# Mutational analysis of a minibinder against a Sphingomonas DUF6894 protein

The target was a DUF6894 domain-containing protein from Sphingomonas.

Target sequence: MPRFFFHVFNGNGETHDDEGVELGSLEEARAQAVTGIRSILRDEVAHGRLDLGGVLKVADENQHVLFEVRFDEVIDIRSGPSA

Starting binder sequence: SATFRWLEVIAPGVTIFIKLSKDPNSSKERPTKVYIFKNPNGGEPISTGGSLTVESLSKHIDVVKKLIKKASGDQKERLEEALRLLEEAKEDLQ

Co-folded model of the target and the binder:
Amino acid sequence: MPRFFFHVFNGNGETHDDEGVELGSLEEARAQAVTGIRSILRDEVAHGRLDLGGVLKVADENQHVLFEVRFDEVIDIRSGPSA
Amino acid sequence: SATFRWLEVIAPGVTIFIKLSKDPNSSKERPTKVYIFKNPNGGEPISTGGSLTVESLSKHIDVVKKLIKKASGDQKERLEEALRLLEEAKEDLQ
């Protein structure tokens, strides 16, 4: 199975992923990227911070970036009336 | 399939990122990488990934224990969670 690398660029700087994860498809890699970002944002909200300026870059074994996921595209912020 | 998530712990002067990995046939998450960043300076972490060893885990555990002494409330609880995960990982390597 191909190995994907998940590099995070946010207010802390770069968290470089030199380990990677073997996943069966780009769709699985995108789902993993979304899960990874949401785990970061959950912990930041718990400390009273929400930094949506970050990006996660998914790369292959040759360090070629296959796609990116922005932090702001994995979360839906509502400030209006209740549903 | 294998999965992972980040555990981020924000503390005075530092931010700790722990990559928690889960093998497909396991219910247990385990640390596989630890990154420690200085705050507010950002940039490259002061402790970067490589394979976790008994020695590197011991150093990370010492940092977390010092941070726990300064922490309270939810921040302390998250640091204690990080400590348990790191100590368990160290014990598993011994």
């Amino acid at each position: 199975m191909p190995r994907f690398f998940f590099h995070v660029f946010n207010g802390n700087g770069e968290t470089h992923d030199d380990e990677g994860v073997e996943l069966g498809s780009l769709e699985e890699a995108r789902a993993q990227a979304v899960t990874g970002i949401r785990s970061i944002l959950r912990d930041e909200v718990a400390h009273g911070r929400l930094d949506l300026g970050g990006v996660l870059k998914v790369a292959d074994e040759n360090q070629h970036v296959l796609f990116e996921v922005r932090f702001d595209e994995v979360i839906d912020i509502r400030s209006g009336p209740s549903a | 399939s294998a999965t992972f998530r980040w555990l981020e712990v924000i503390a005075p002067g530092v931010t700790i990122f722990i990559k928690l990995s889960k093998d497909p046939n396991s219910s247990k998450e385990r640390p596989t990488k630890v990154y420690i960043f200085k705050n507010p300076n950002g940039g490259e972490p002061i402790s970067t990934g490589g394979s976790l060893t008994v020695e590197s885990l011991s150093k990370h555990i010492d940092v977390v224990k010092k941070l726990i002494k300064k922490a309270s409330g939810d921040q302390k609880e998250r640091l204690e969670e990080a400590l348990r995960l790191l100590e368990e990982a160290k014990e598993d390597l011994q």

All structures and binding outcomes below are computed predictions, with no affinity measurements behind them.

1. Trp6→Ala + Val9→Thr was predicted to be severely damaging relative to the starting design, which remained the baseline. In the binder's first strand, Trp6 had rested against target Thr15, Gly36 and Ile40 and formed a backbone hydrogen bond to target Ser39, whereas Val9 had only grazed target His47. The variant could not be placed reliably on the target. Loss of the large indole surface was the likelier cause, although the mutations were not separated.

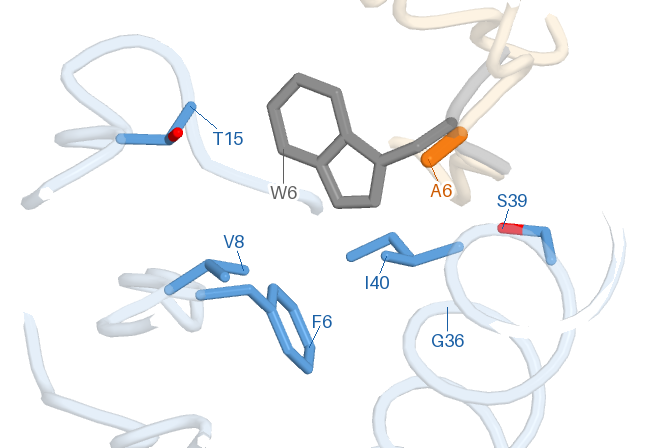
Trp6→Ala, with the variant overlaid on the baseline pose, showing the old side chain in gray, the new one in orange and target residues including Thr15, Gly36 and Ile40 in blue. The close-ups each come from a single predicted structure, whose polar contacts are dashed; the text goes by what most predictions agree on, which may be fewer bonds.

2. With Glu8→Asn + Phe37→His, predicted affinity rose, and the variant became the baseline. Binder Glu8 had formed a hydrogen bond to target Asn12 and a salt bridge to target Arg49, but lay against the like-charged target Glu44. Asn8 gave up these contacts while keeping the backbone hydrogen bond and packing with target Asp43. In the third strand, binder His37 lost the phenylalanine's contact with target Glu14 but stayed against target Asn12 and Thr15, adding hydrogen bonds to the Asn12 backbone and to Thr15. Relief of repulsion, better polar pairing or both may have contributed.

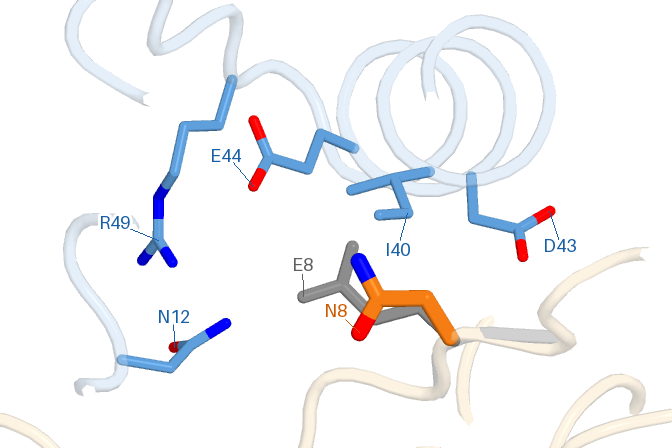
Glu8→Asn with target Asn12, Asp43, Glu44 and Arg49.

3. Trp6→Phe was predicted to destabilize the complex and was not retained. Binder Phe6 preserved the contacts with target Gly36, Ser39 and Ile40 and reached target Val8, but no longer met target Thr15. Nearby contacts also shifted: binder Phe17 gained packing against target Thr15 as binder His37 lost it, and a salt bridge to target Glu19 passed from binder Lys19 to Arg30. The smaller ring probably filled this site less well than the indole.

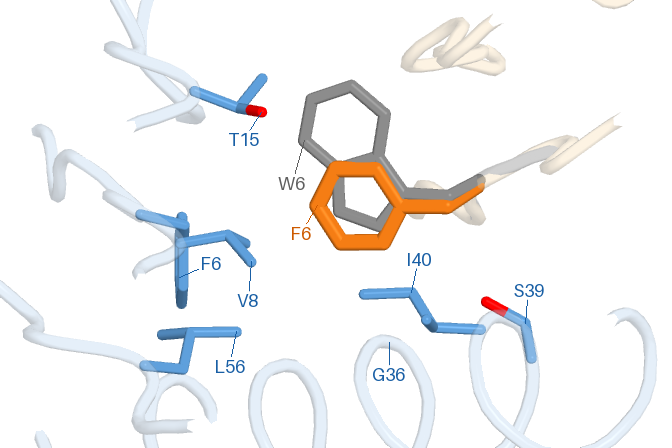
Trp6→Phe with target Val8, Thr15, Gly36 and Ile40.

4. Trp6→Ile was far inferior to the baseline by the score. No dependable model of the complex emerged, so its contacts could not be assigned. Isoleucine is hydrophobic, but its short, branched side chain presumably could not span target Thr15, Gly36 and Ile40 as the flat indole had done.

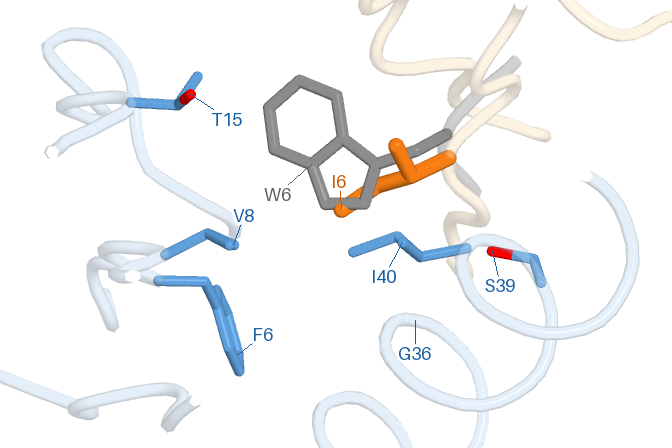
Trp6→Ile with target Thr15, Gly36, Ser39 and Ile40.

5. Predicted affinity fell sharply with His37→Gln, and the baseline was kept. Binder His37 had combined packing and hydrogen bonding at target Asn12 and Thr15, while the variant's binding mode was uncertain. Glutamine can also donate and accept hydrogen bonds, which suggested that the shape and rigidity of the imidazole mattered as well as its polarity.

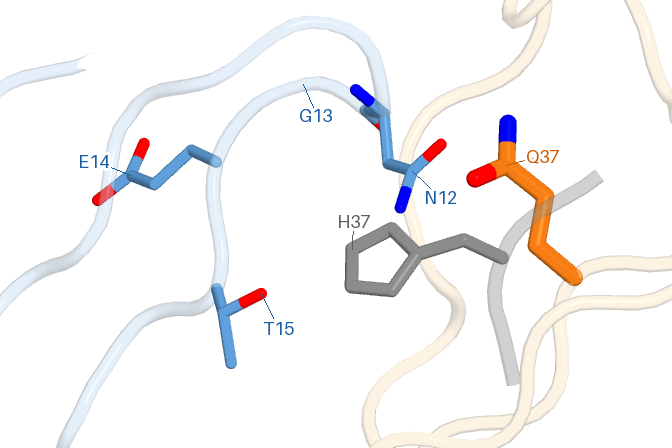
His37→Gln with target Asn12, Gly13, Glu14 and Thr15.

6. Gln75→Phe + Arg78→Glu, both in the binder's second helix, was predicted to destabilize the complex greatly and was discarded. Phe75 leaned on target His47, which Gln75 had scarcely reached. Glu78 formed a hydrogen bond to the same histidine, but the arginine's salt bridge and packing with target Asp43 were gone. Reversing the charge near that aspartate may have outweighed the new contacts, though a penalty from Phe75 could not be excluded.

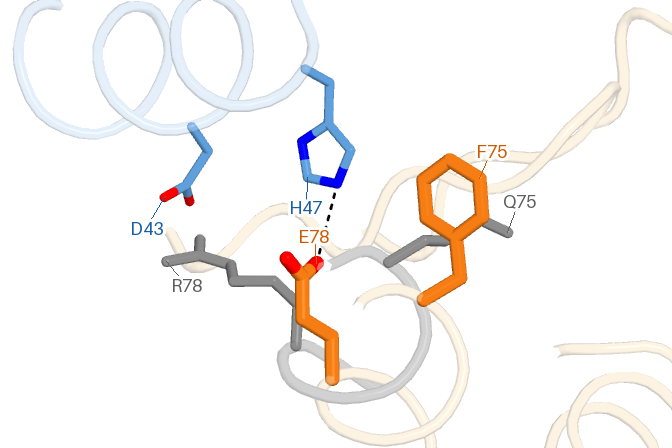
Gln75→Phe + Arg78→Glu with target Asp43 and His47.

7. For Phe4→Tyr + Thr15→Ser, predicted affinity fell far below the baseline. Binder Phe4 had nestled against target Phe6, Val21 and Gln32, with a backbone hydrogen bond to Gln32. Binder Thr15, in the second strand, had touched and hydrogen-bonded to target Asn12. The variant had no convincing bound arrangement. A hydroxyl may have been costly in the largely nonpolar site around binder Phe4, and serine lacks threonine's methyl group, but neither effect was isolated.

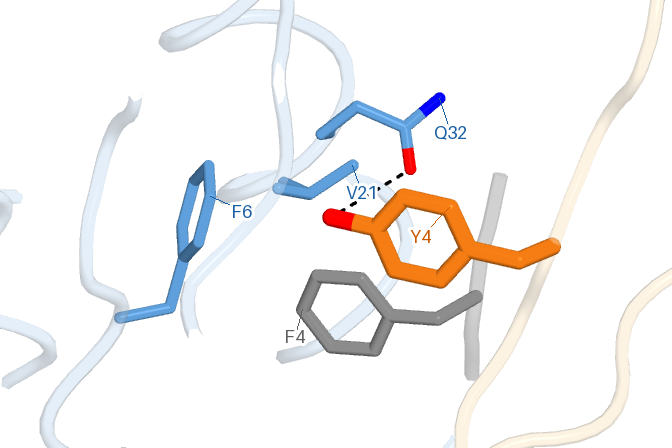
Phe4→Tyr with target Phe6, Val21 and Gln32.

8. Asn39→Gly + Gln75→Met was predicted to be tolerated, with essentially no change, and the baseline stood. Binder Asn39, in a loop, and Gln75 had made only glancing contact with target Asn12 and His47, respectively. Neither replacement engaged the target consistently, in keeping with a peripheral role for both positions.

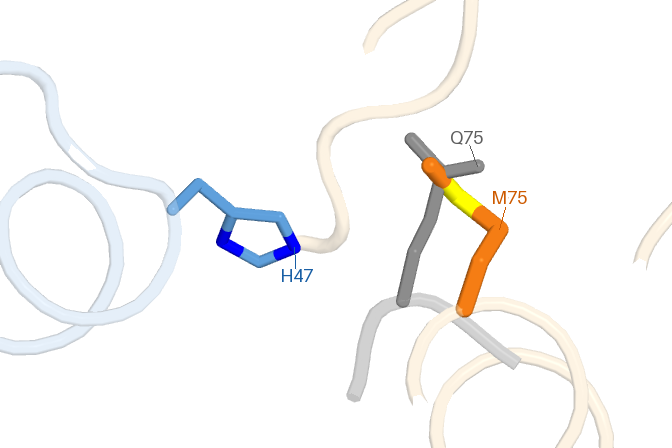
Gln75→Met with target His47.

9. The mutation Pro45→Ala was predicted to be highly damaging and was not adopted. This binder loop proline had only brushed target Glu14. Ala45 made no persistent target contact, and elsewhere binder Arg78 lost its packing against target Asp43. These small changes did not explain so large an effect; the proline may have helped by restraining the loop.

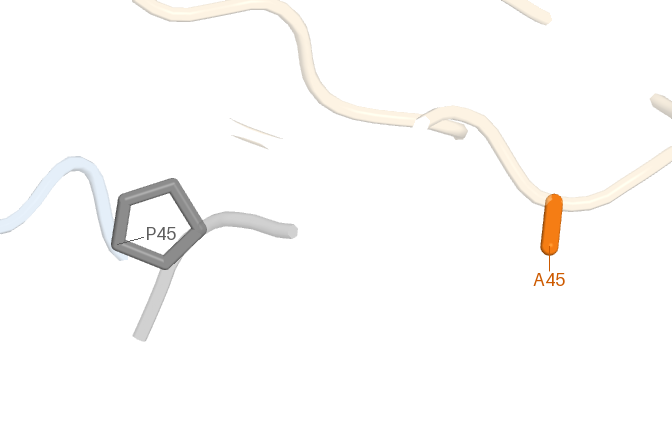
Pro45→Ala, with the baseline binder overlaid on the variant's pose and no target residue near enough to be drawn.

10. Thr32→Tyr proved far inferior by the score, leaving the baseline unchanged. Binder Thr32, in the third strand, had hydrogen-bonded to target Glu19, and the variant could not be positioned with confidence. Tyrosine carries its hydroxyl much farther from the backbone, so it probably could not reproduce that bond, and its ring may have crowded the target loop.

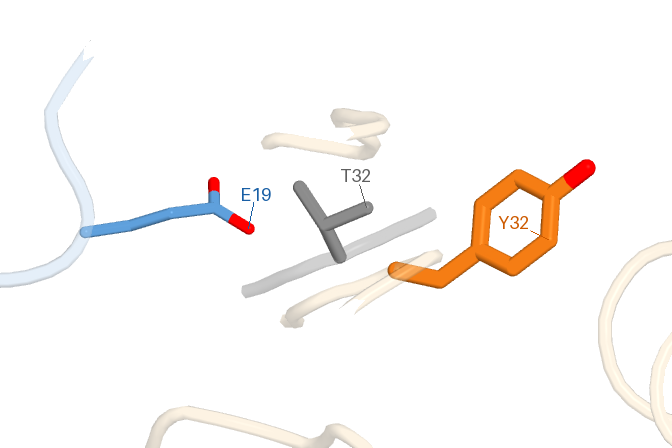
Thr32→Tyr, with the variant overlaid on the baseline pose beside target Glu19.

11. Predicted affinity fell with Asn8→His, so asparagine was retained. Binder His8 kept the interactions with target Asp43, added a hydrogen bond to target Asn12 and pressed against target Ile40 and Glu44. Elsewhere, binder Phe17 gained contact with target Thr15, while binder Arg78 lost packing against target Asp43. The added contacts brought no predicted benefit, perhaps because accommodating the ring disturbed its surroundings.

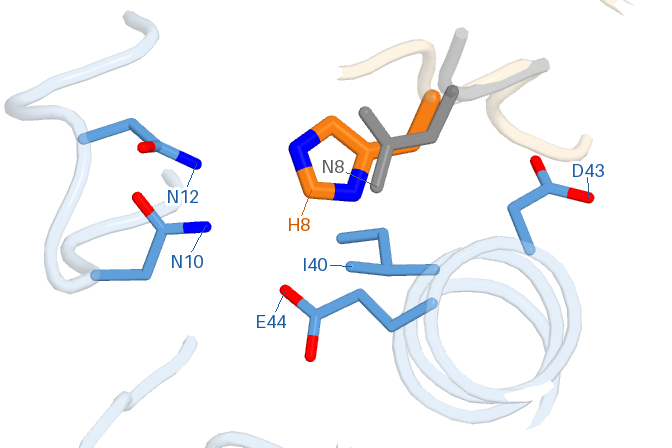
Asn8→His with target Asn12, Ile40, Asp43 and Glu44.

12. Arg78→Ile was predicted to be damaging and was set aside. Binder Arg78 had lain against target Asp43 and formed a salt bridge with it, whereas Ile78 merely skimmed target His47. Binder Tyr35 also lost packing against target His16, although binder Phe17 gained contact with target Thr15. A short aliphatic side chain apparently offered too little in exchange for the ion pair.

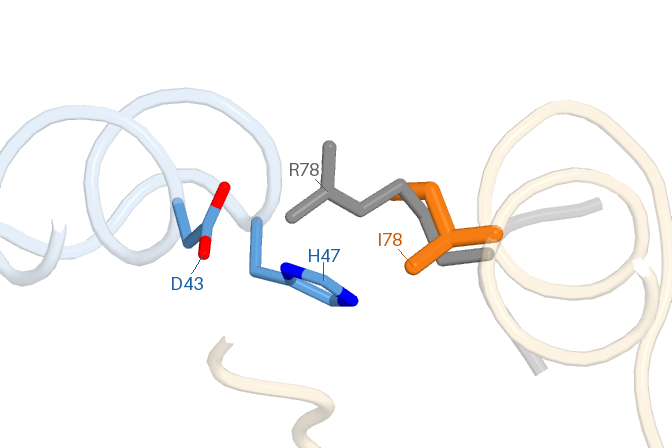
Arg78→Ile with target Asp43 and His47.

13. Leu7→Ile + Phe17→Pro was predicted to destabilize the complex severely and was not carried forward. Binder Leu7 had been in marginal contact with target Asp43, and binder Phe17 had rested on target Ile40. No trustworthy bound structure was obtained. Proline was the more plausible cause, since it removed an aromatic ring and a backbone hydrogen-bond donor from the second strand, but it was not tested alone.

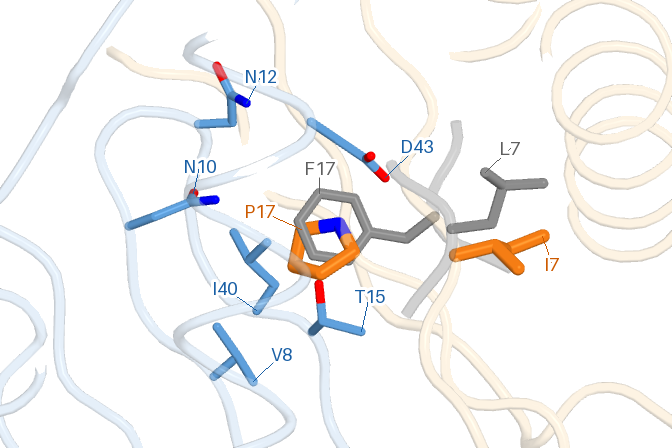
Leu7→Ile + Phe17→Pro with target Val8, Thr15, Ile40 and Asp43.

14. By the score, Asn8→Ser + Asn41→Asp was far inferior to the baseline. Binder Ser8 made the same contacts with target Asp43 as Asn8, and loop residue 41 lost only a faint contact with target Asn12. The contacts therefore did not account for the result. Adding negative charge near an acidic target surface was one possible factor.

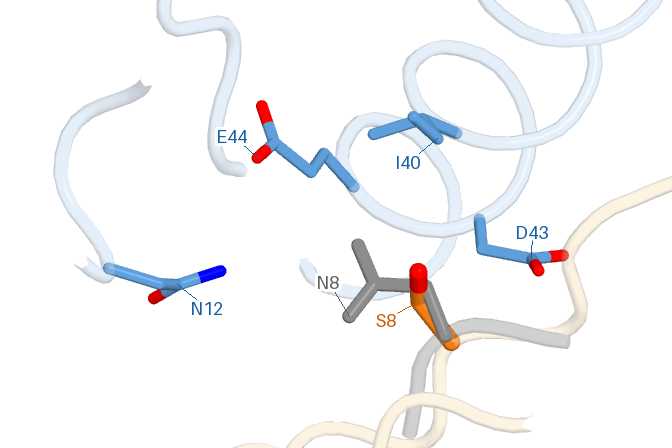
Asn8→Ser with target Asn12, Ile40, Asp43 and Glu44.

15. Ile10→Met + Lys33→Arg was predicted to be strongly advantageous and became the baseline. In the first strand, binder Met10 kept the packing against target Glu44 and His47 and extended it to target Arg49, although the backbone hydrogen bond to His47 was absent from this model. In the third strand, binder Arg33 preserved the salt bridge to target Asp18 and the contact with target Glu19, and also packed against Asp18. That aspartate gained hydrogen bonds from binder Tyr35 and the backbone of binder Gly50. Methionine's flexible reach and the fuller polar network were both plausible contributors, and their shares could not be separated.

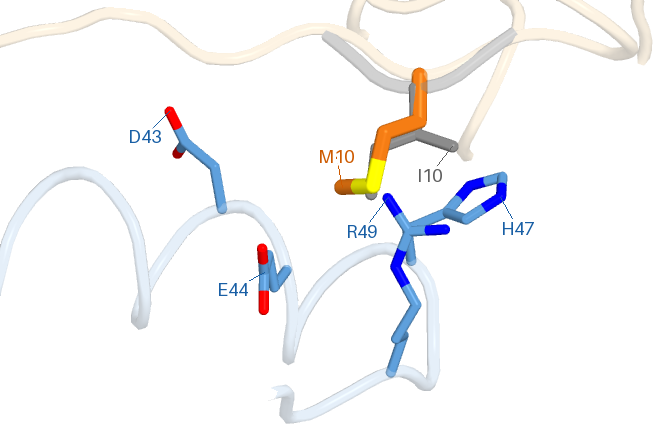
Ile10→Met with target Glu44, His47 and Arg49.

16. With Trp6→Ile + Thr15→Arg, predicted affinity fell steeply, and the variant was dropped. Binder Ile6 maintained the contacts with target Ser39 and Ile40 but not Gly36. Binder Arg15 exchanged the hydrogen bond to target Asn12 for a salt bridge to target Glu44, which also brought it near the like-charged target Arg49. Binder Asn8 gained contacts with target Ile40, but binder Tyr35 lost interactions with target His16 and Asp18, and binder His37 lost its bond to the target Asn12 backbone. Variant 4 suggested that Ile6 could explain much of the decline, leaving the effect of Arg15 uncertain.

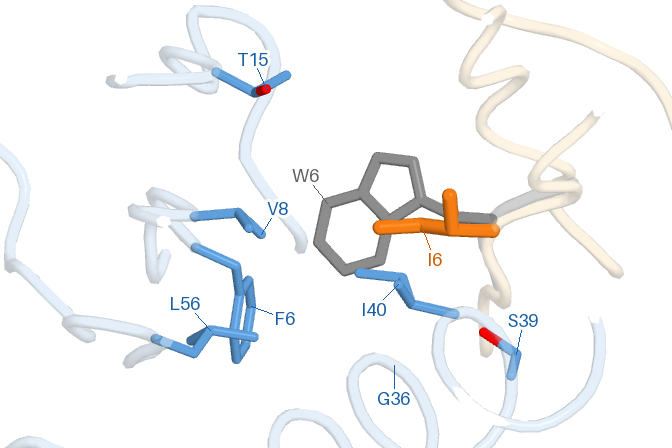
Trp6→Ile with target Val8, Gly36, Ser39 and Ile40.

17. His37→Asn + Lys38→Tyr was inferior by the score and did not replace the baseline. Binder Asn37 still hydrogen-bonded to the backbone of target Asn12, but lost the ring's packing there and its interactions with target Thr15. Binder Tyr35 also lost its hydrogen bond and packing with target His16. Binder residue 38 had no lasting target contact in either form, so removal of the imidazole was the more direct, though unproven, explanation.

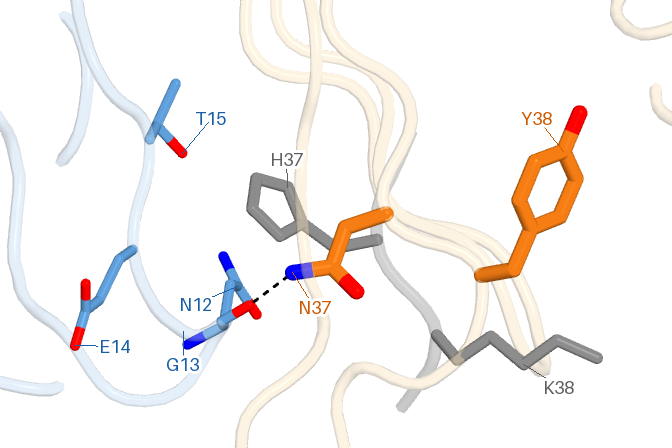
His37→Asn + Lys38→Tyr with target Asn12, Gly13, Glu14 and Thr15.

18. Arg5→Asp was predicted to destabilize the complex, and the baseline was kept. Binder Arg5, in the first strand, had sat near the positively charged target Arg42. Asp5 removed that apparent repulsion and hydrogen-bonded to target Ser39, while binder His37 gained contact with target Gly13. However, binder Trp6 lost its backbone hydrogen bond to Ser39. The aspartate may have competed for the serine, and its low propensity to form strands may have added to the cost.

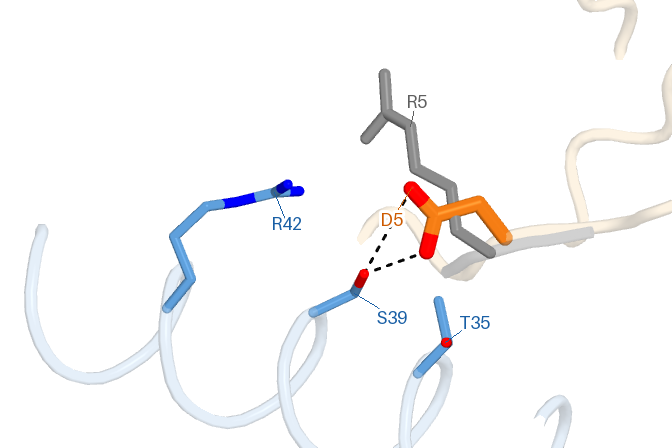
Arg5→Asp with target Thr35, Ser39 and Arg42.

19. Arg78→Tyr was predicted to stabilize the complex and became the baseline. Binder Tyr78 gave up the salt bridge to target Asp43, instead lying against target Ala46 and His47 and hydrogen-bonding to the Ala46 backbone. The ion pair thus appeared replaceable when the new side chain supplied both a broad packing surface and a hydrogen bond, a combination that neither Glu78 nor Ile78 had offered.

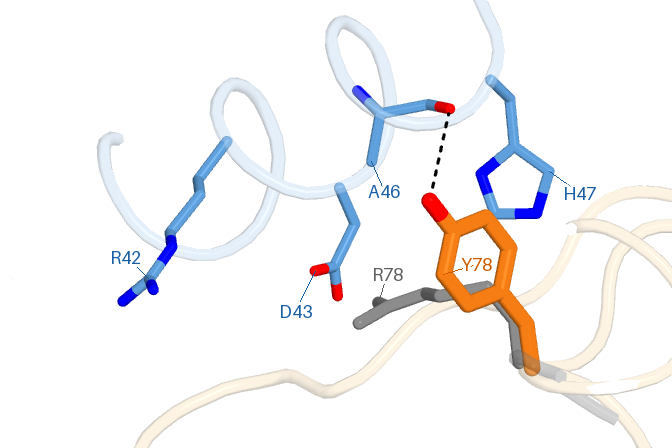
Arg78→Tyr with target Asp43, Ala46 and His47.

Variant 19 was the best design overall and was far superior to the starting binder by the score. It carried Glu8→Asn + Ile10→Met + Lys33→Arg + Phe37→His + Arg78→Tyr, and its interface was modelled with confidence.

Final binder sequence: SATFRWLNVMAPGVTIFIKLSKDPNSSKERPTRVYIHKNPNGGEPISTGGSLTVESLSKHIDVVKKLIKKASGDQKEYLEEALRLLEEAKEDLQ

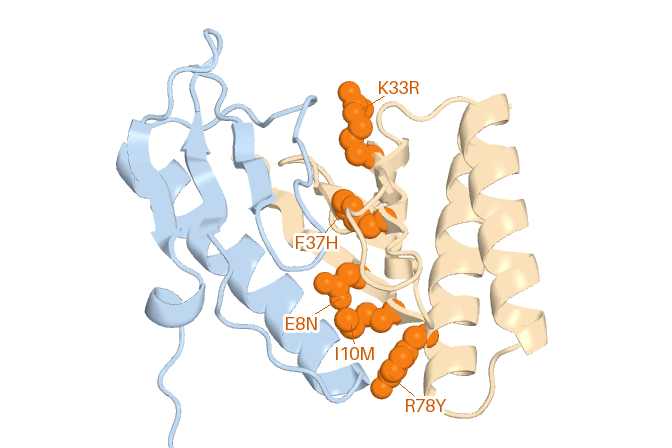
The final complex, with the target in pale blue, the binder in pale orange and the side chains that differ from the start as orange spheres.

The predictions favored a binder whose first strand followed the target's helical surface, with backbone hydrogen bonds from binder residues 4, 6, 8 and 10 to target Gln32, Ser39, Asp43 and His47 in the final model. Along this strand, the clearest preference was for tryptophan at position 6, over target Thr15, Gly36 and Ile40. The best design also had a nonpolar ring at position 4, a compact neutral amide at 8 and a long, flexible hydrophobic side chain at 10. In the second strand, it retained Thr15 against target Asn12 and Phe17 against target Ile40.

Opposite the target's polar, acidic loop, the favored binder offered hydrogen-bonding and basic side chains: His37 for target Asn12 and Thr15, Tyr35 for target His16 and Asp18, Arg33 for target Asp18, Thr32 for target Glu19, and Lys19 for target Asp17 and Glu19. At binder position 78, the predictions preferred a hydrogen-bonding aromatic side chain against target Ala46 and His47.

The predictions disfavored smaller residues at binder position 6, aspartate at 5, histidine at 8, tyrosine at 32, glutamine at 37, alanine in place of Pro45 and isoleucine at 78. Evidence against Tyr4, Ser8, Pro17, Asn37 and Glu78 in the binder was less direct, because each came with a second mutation. In general, added contacts were a poor guide to predicted affinity when they came at the expense of the interactions around binder Trp6, Tyr35 and His37.